# Reading a minibinder's interface with a Croceibacter lipoprotein

The starting design was a 63-residue, three-helix minibinder that rested its first and third helices against a putative lipoprotein from Croceibacter. All structures and outcomes here were computed rather than measured, and real binding may differ.

Target: MLRTYIKTILIVLGFGLSSCNSQTTEVITVVNEEEFNTLLANNSNAQLIDVRTVNEFNNGFINNAENIVYDINFKNKLEALDKTKPVMVYCKSGGRSAKASKILEAEGFKIVYDLDGGYDNYRKKAQ

Starting binder: SDDSDDDRELKRQLRNKIQQQLQQRPSQQRQQMLQMILRMLNQVKDDDSEALLMVFMMYLALQ

Predicted structure:
């Protein structure tokens, strides 16, 4: 009975009070190439990871990126990263990095920036 | 096509890892959780990338 009252109260309060005036701390932010470059320039402690395959990485990557392939071993390779520092993640076109961002969030990373359009779009803009 | 190829390869790797861990004589509780995850994985449709991610994240949480 008490848990039923709590559940009912939370539903009512959530609907009426979740007008979202509180400052939500979003872990994952999708950013364009200009925002991504600004964040890299202004955050020397940012951890830039490329979640593409080794072959894709060897054919070109964003300067200073570490290759941490999005595969079955992805979580194990995150242990070298500092969860309190920003992670900047990208892949080829955004699909894998969106999934990697969700795993980073679940693993306790506090700030994740995901490059919209991935390396393909970034490379075109840098030319 | 890159996303579908990536998902298909991840699904294969995940199935193989679960089966490998089941052969390593896990505790009864861990065995039941791995078997449940494997059943869920086998139900993931080939084009359902979000379901695959959910099952993958369940597997990772068990590790």
């Amino acid at each position: 009975m008490l848990r039923t009252y709590i559940k009912t109260i939370l539903i009512v309060l959530g609907f009426g009070l979740s007008s979202c005036n509180s400052q939500t701390t979003e872990v994952i932010t999708v950013v364009n190439e200009e925002e991504f470059n600004t964040l890299l320039a202004n955050n020397s402690n940012a951890q830039l990871i490329d979640v593409r395959t080794v072959n894709e990485f060897n054919n070109g990557f964003i300067n200073n990126a570490e290759n941490i392939v999005y595969d079955i071993n992805f979580k194990n390779k995150l242990e070298a990263l500092d969860k309190t520092k920003p992670v900047m993640v990208y892949c080829k076109s955004g699909g894998r990095s969106a999934k990697a961002s969700k795993i980073l969030e679940a693993e306790g990373f506090k700030i994740v920036y995901d490059l919209d359009g991935g390396y393909d779009n970034y490379r075109k803009k840098a030319q | 096509s890159d996303d579908s190829d990536d998902d298909r390869e991840l699904k294969r790797q995940l199935r193989n890892k679960i089966q490998q861990q089941l052969q390593q004589r896990p505790s009864q509780q861990r065995q039941q959780m791995l078997q449940m995850i494997l059943r869920m994985l086998n139900q993931v449709k080939d084009d359902d990338s979000e379901a695959l991610l959910m099952v993958f994240m369940m597997y990772l949480a068990l590790q």

On binder helix 1, Asp6 and Asp7 formed salt bridges with target Arg96 and Lys99, respectively. Further along, Leu10 lay against target Tyr70, while Gln13, Leu14 and Lys17 gathered around Ile72 in the same target loop. Binder helix 3 spanned that loop and a target helix bearing Lys99, Lys102 and Ile103, using its own Leu53, Phe56, Met57, Tyr59 and Leu60.

Each variant was made from the working design, meaning the best binder so far. Below, residues belong to the binder unless marked as the target's.

## The charged edge and the face of helix 3

Changing aspartate 2 to tryptophan and aspartate 6 to glutamine made predicted binding far weaker. Asp2 had no regular partner, but Asp6 had paired with target Arg96, and neutral glutamine cannot form a salt bridge. That loss may have mattered, as may the bulky tryptophan, but the variant could not be placed reliably on the target.

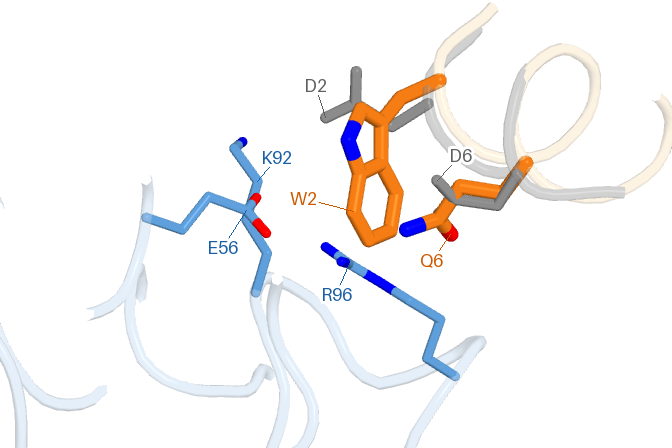
Aspartate 2 to tryptophan and aspartate 6 to glutamine, overlaid on the earlier pose near target Glu56, Lys92 and Arg96, with old side chains gray, new ones orange and target residues blue. Here and below, any dashes link polar atoms that lie close in one sampled model; the text follows the consensus of the predictions, so the two can differ.

With phenylalanine 56 changed to arginine and methionine 57 to isoleucine, binding was expected to fall sharply. Phe56 had nestled among target Tyr70, Ile72 and Ile103. Arginine hydrogen-bonded to target Tyr70 and the loop backbone, but Ile57 lacked methionine's contact with target Ile103. Tyr59 also left target Ile72, and Leu60 lost its backbone hydrogen bond to target Lys75. The new hydrogen bonds may not have repaid the cost of putting a charge in a greasy patch.

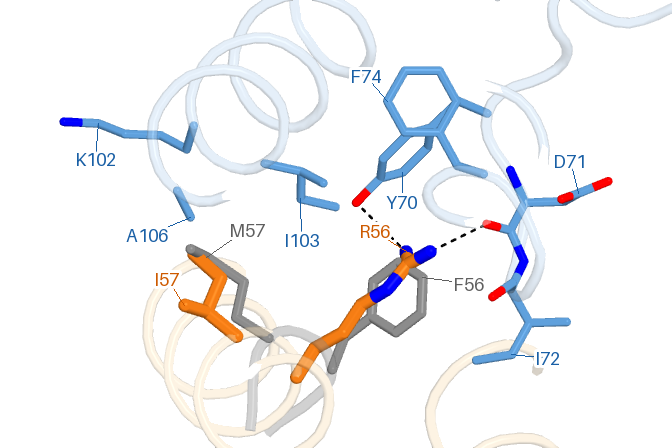
Phenylalanine 56 to arginine and methionine 57 to isoleucine, with target Tyr70, Ile72, Lys102 and Ile103.

Carrying lysine 17 to methionine and leucine 60 to aspartate, the binder was predicted to fall far short of the working design. Lys17 had leaned on target Ile72, and Leu60 on target Lys75 and Ile103. No dependable pose emerged, though a short, charged aspartate would plausibly be a poor cover for an isoleucine.

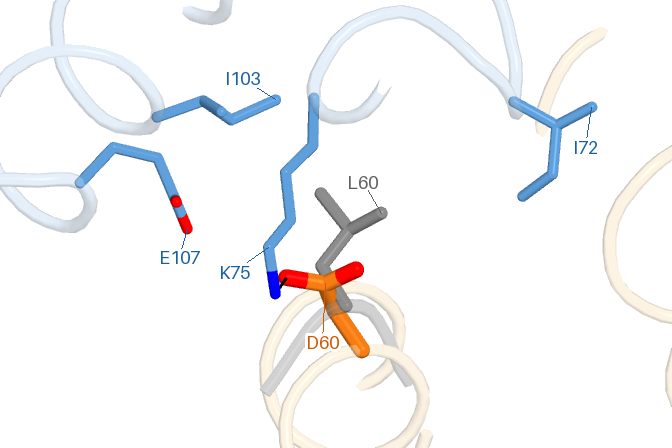
Leucine 60 to aspartate, with target Ile72, Lys75, Ile103 and Glu107.

Set against the working design, the variant with aspartate 3 to leucine and leucine 60 to tyrosine was far inferior in computed binding. Asp3 had only grazed target Gly95, whereas Leu60 had fitted against target Lys75 and Ile103. Tyrosine may have been too large there, but the uncertain pose left either mutation a possible cause.

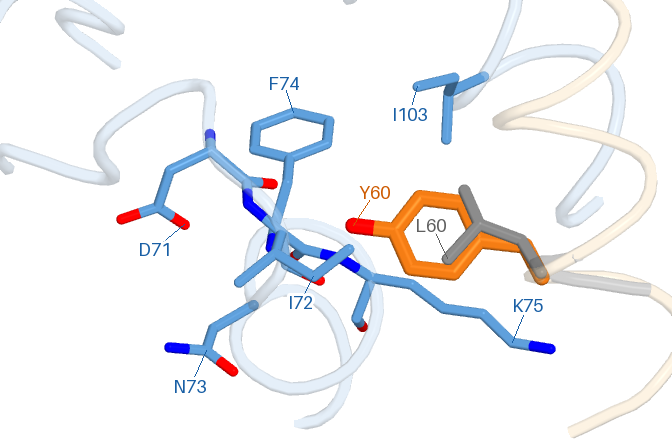
Leucine 60 to tyrosine, overlaid on the earlier pose near target Ile72, Lys75 and Ile103.

## Between the target's loop and its lysine-rich helix

Leucine 14 to methionine and leucine 53 to phenylalanine brought a gain in predicted affinity, and this variant became the working design. Met14 kept the contact with target Ile72, and Phe53 kept those with target Lys99, Lys102 and Ile103, although Met57 lost its hold on that helix. A broad ring may cover the lysines' hydrocarbon stems better than leucine does, but the methionine could also have contributed.

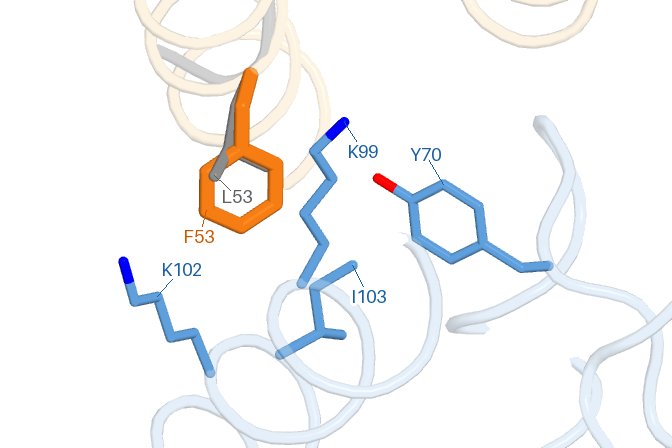
Leucine 53 to phenylalanine near target Tyr70, Lys99, Lys102 and Ile103, with the old binder overlaid on the new pose.

The model suggested that aspartate 6 to alanine, arginine 30 to phenylalanine and phenylalanine 53 to histidine left affinity lower. Ala6 gave up the salt bridge to target Arg96, though Asp3 took it over, and position 30 on helix 2 stayed out of contact. His53 kept phenylalanine's neighbors and added a hydrogen bond to target Tyr70, but its more polar ring may have suited that surface less well.

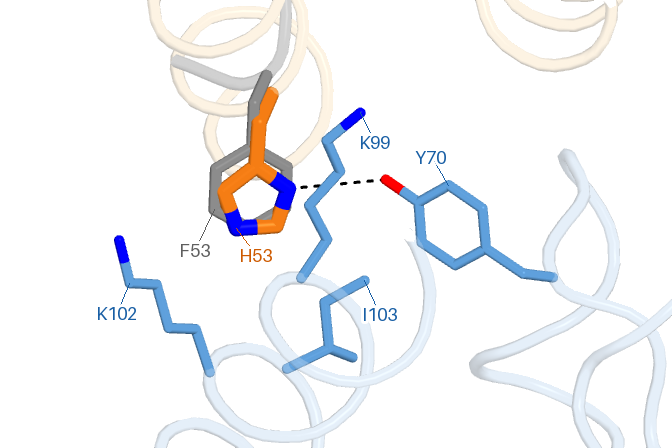
Phenylalanine 53 to histidine, with target Tyr70, Lys99, Lys102 and Ile103.

Lysine 17 to valine and valine 55 to serine made no appreciable difference to predicted binding. Lys17 by now only brushed target Ile72 and Asn73, and valine was similarly marginal. Position 55 engaged the target in neither form, so little was at stake. Neither mutation was kept.

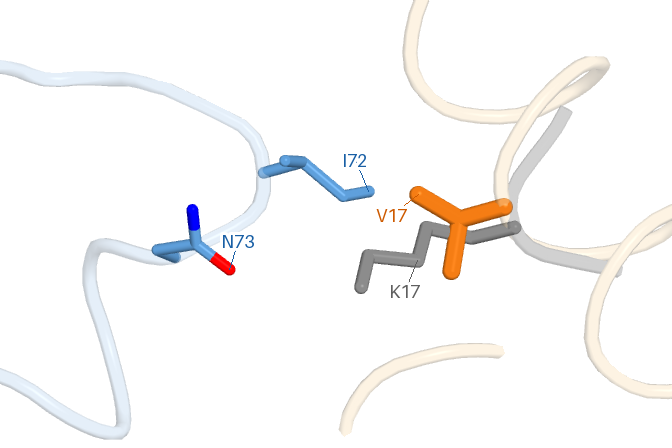
Lysine 17 to valine, beside target Ile72 and Asn73.

## Around the rim of the interface

With aspartate 6 changed to tyrosine, glutamine 13 to methionine and methionine 40 to phenylalanine, binding was expected to stay level. Tyr6 traded the salt bridge for packing against target Thr53 and Arg96 and hydrogen bonds to target Glu56 and Arg96. Met13 still touched target Ile72 but lost glutamine's hydrogen bond to its backbone, while position 40 remained outside the interface. Gains and losses may have cancelled, and the working design stood.

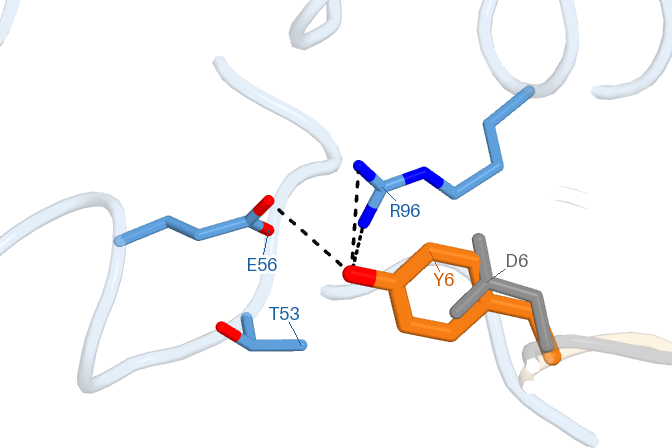
Aspartate 6 to tyrosine, with target Thr53, Glu56 and Arg96.

With aspartate 48 to tryptophan and tyrosine 59 to valine in place, the modelled binder badly underperformed the working design. Asp48 had occupied a loop with no lasting target contact, and Tyr59 had rested on target Ile72. The variant had no trustworthy pose to explain the loss, although valine's low preference for helices might have played a part.

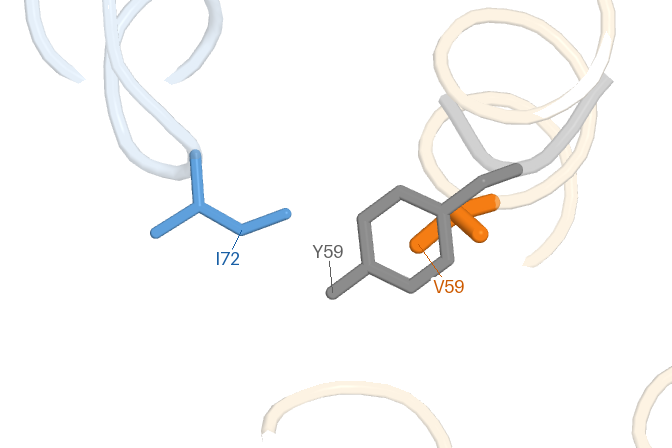
Tyrosine 59 to valine, overlaid on the earlier pose beside target Ile72.

The variant with serine 1 to glutamate and tyrosine 59 to glutamine was about equal to the working design in computed binding. Ser1 had made a backbone hydrogen bond to target Glu56, while Glu1 reached target Lys92 and Ser93 and formed a salt bridge with target Arg96. Gln59 barely met target Ile72, from which Leu10 and Met14 also withdrew as Lys17 moved in. The new polar contacts perhaps offset looser packing, and the variant was set aside.

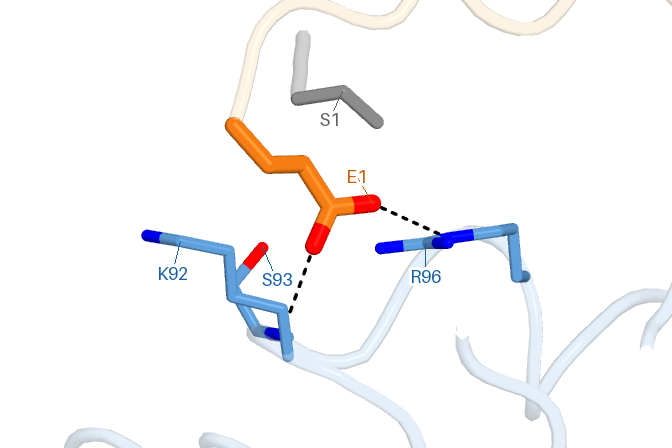
Serine 1 to glutamate near target Lys92, Ser93 and Arg96, with the old binder overlaid on the new pose.

Valine 44 to methionine and glutamate 50 to tyrosine brought a loss of predicted affinity. Neither position, one in a loop and the other on helix 3, held the target before or after. Asp6 lost its packing against target Arg96, but the contacts offered no clear explanation.

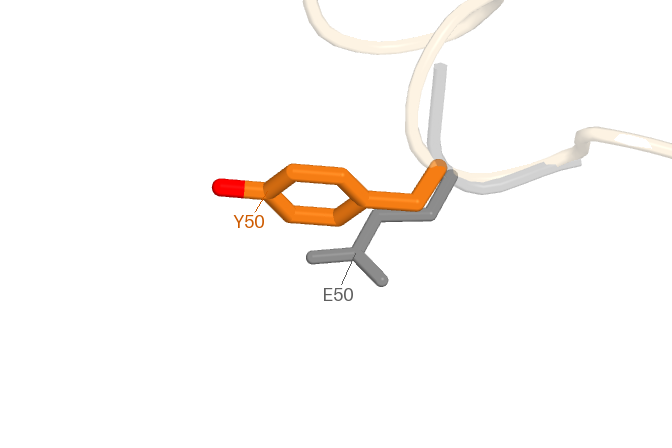
Glutamate 50 to tyrosine, with the old binder overlaid on the new pose and no target residue near enough to draw.

The model suggested that aspartate 6 to valine and glutamine 43 to arginine raised affinity, and both were carried forward. Val6 lay against target Arg96 while Asp3 took over the salt bridge, and Asp7 lost its own bridge to target Lys99. An arginine offers both a hydrocarbon stem and a charged tip, so this division of labor may have suited it. Position 43 on helix 2 stayed clear of the target, though an indirect contribution remained possible.

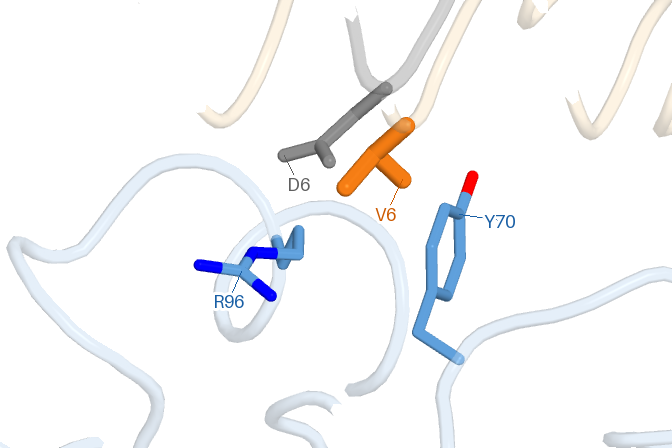
Aspartate 6 to valine, with target Tyr70 and Arg96.

## The hydrophobic center and its neighbors

Methionine 14 to phenylalanine and serine 49 to aspartate made predicted binding weaker. Phe14 still met target Ile72, and Asp49 turned serine's hydrogen bond with target Lys99 into a salt bridge. The contacts alone did not explain the decline, though exposed salt bridges often gain little over contact with water, and a rigid ring may have fitted less easily than methionine.

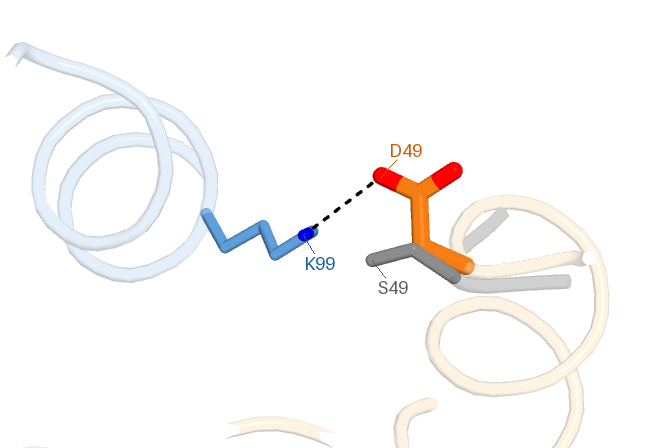
Serine 49 to aspartate, beside target Lys99.

After changing glutamine 13 to glycine and phenylalanine 56 to histidine, binding was expected to hold roughly steady. Gly13 lost the hydrogen bond and most contact with target Ile72, and His56 kept target Tyr70 but released target Ile72 and Ile103. New contacts from Leu10 to target Asp71 and from Lys17 to target Asn73 may have compensated, and histidine at least preserved a flat ring. The working design was unchanged.

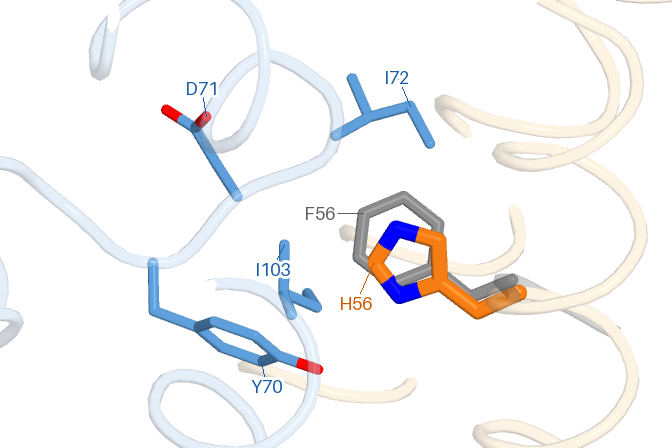
Phenylalanine 56 to histidine, with target Tyr70, Asp71, Ile72 and Ile103.

With valine 6 to alanine, phenylalanine 53 back to leucine and phenylalanine 56 to arginine, the binder was predicted to trail the working design by a wide margin. The mutations shrank the side chains facing target Arg96 and the lysine-rich helix, and again put a charge where a ring had met target Ile72 and Ile103. No convincing pose remained, and any of these changes could have contributed.

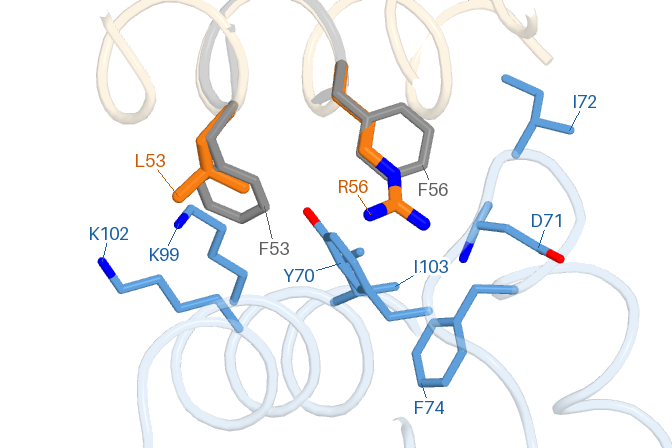
Phenylalanine 53 to leucine and phenylalanine 56 to arginine, overlaid on the earlier pose near target Tyr70, Ile72, Lys99 and Ile103.

## Helix 1 and the approach to target Arg96

The variant with aspartate 2 to threonine, glutamine 13 to leucine and glutamine 32 to arginine was superior in computed binding and became the working design. Asp2 had come to rest on target Lys92, whereas Thr2 only skimmed target Thr53, Glu56 and Arg96. Leu13 gave up the backbone hydrogen bond to target Ile72 but kept the packing, and position 32 stayed outside the interface. Leucine favors helices and is a natural partner for isoleucine, which may have helped, though it was never tested alone.

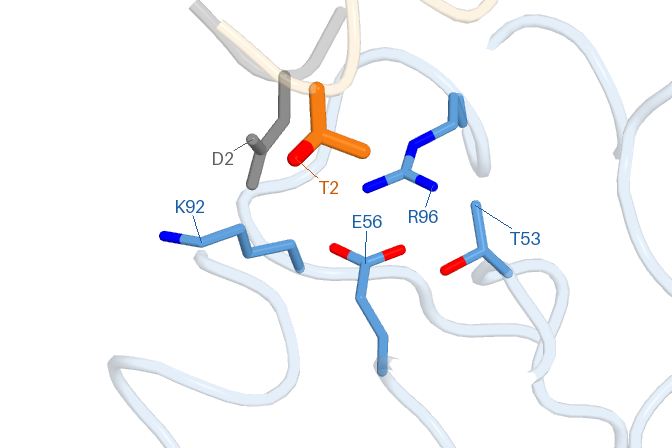
Aspartate 2 to threonine, with target Thr53, Glu56, Lys92 and Arg96.

Aspartate 3 to proline and tyrosine 59 to asparagine brought a large loss of predicted affinity. They removed the charge paired with target Arg96 and a ring that had touched target Ile72. Both replacements can also unsettle a helix, but the binder's placement was too uncertain to show what had happened.

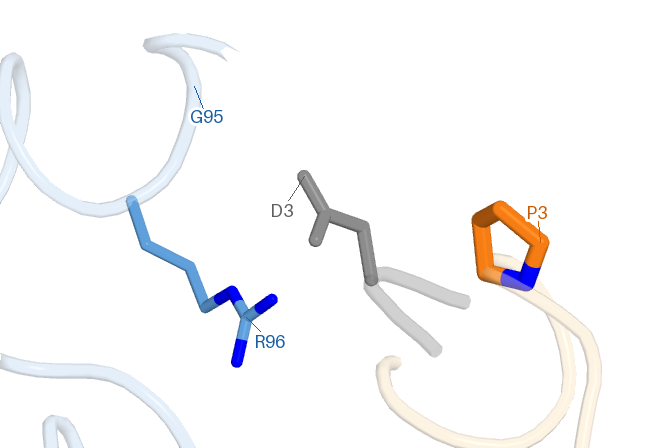
Aspartate 3 to proline, overlaid on the earlier pose near target Gly95 and Arg96.

The model suggested that aspartate 3 to serine and valine 6 to glutamine left affinity far lower. Asp3 had supplied the salt bridge to target Arg96, and Val6 had been tucked against target Tyr70 and Arg96. The new pose was unreliable, but neutral polar side chains probably replaced neither the charge nor the compact hydrophobic contact.

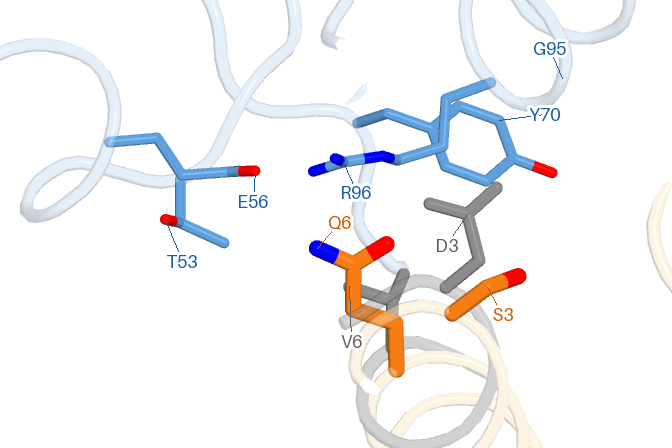
Aspartate 3 to serine and valine 6 to glutamine, overlaid on the earlier pose near target Tyr70, Gly95 and Arg96.

Valine 6 to leucine, aspartate 7 to arginine and phenylalanine 56 to serine made predicted binding much weaker. Asp7 no longer had a steady partner, but arginine added positive charge near a basic surface, and leucine added bulk beside target Arg96. Serine was probably too small and polar to stand in for the ring among target Tyr70, Ile72 and Ile103. No firm pose emerged, and the effects could not be separated.

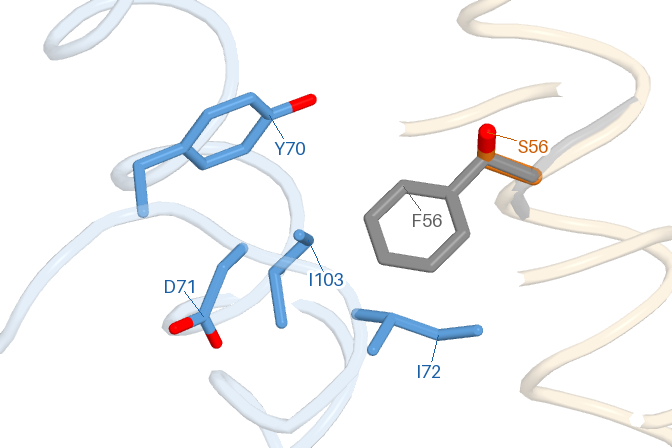
Phenylalanine 56 to serine, overlaid on the earlier pose near target Tyr70, Ile72 and Ile103.

## The whole interface

The best design carried Thr2, Val6, Leu13, Met14, Arg32, Arg43 and Phe53. It had a confidently modelled interface and was predicted to bind far better than the starting design.

Final binder: STDSDVDRELKRLMRNKIQQQLQQRPSQQRQRMLQMILRMLNRVKDDDSEALFMVFMMYLALQ

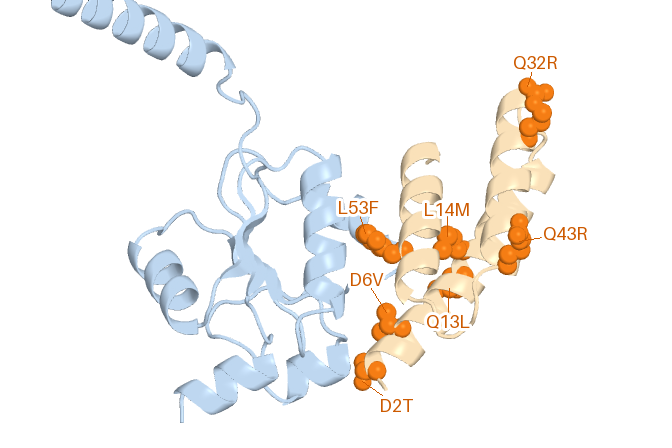
The final complex, with the target pale blue, the binder pale orange and side chains that differ from the start as orange spheres.

Because mutations always came in groups, the preferences at single positions remained inferences. The predictions favored a largely hydrophobic collar around target Ile72, built from Leu10, Leu13, Met14, Lys17, Phe56 and Tyr59. Position 13 was forgiving and did not need its hydrogen bond. Position 59 followed no simple rule, since a variant with glutamine held level while those with valine or asparagine fell far behind.

Around target Ile103, the predictions favored phenylalanine at 53, a ring at 56 and leucine at 60, with Ser49 hydrogen-bonding to nearby target Lys99. Histidine was tolerated at 56. They argued against arginine or serine there, and against aspartate or tyrosine at 60.

At target Arg96, they favored an acidic side chain at position 3 beside a compact hydrophobic valine at 6, and every variant that replaced Asp3 had far weaker predicted binding. Extra hydrogen bonds and salt bridges did not reliably help. Overall, the predictions favored keeping the center of the interface nonpolar and closely packed, and pairing charges at its edge.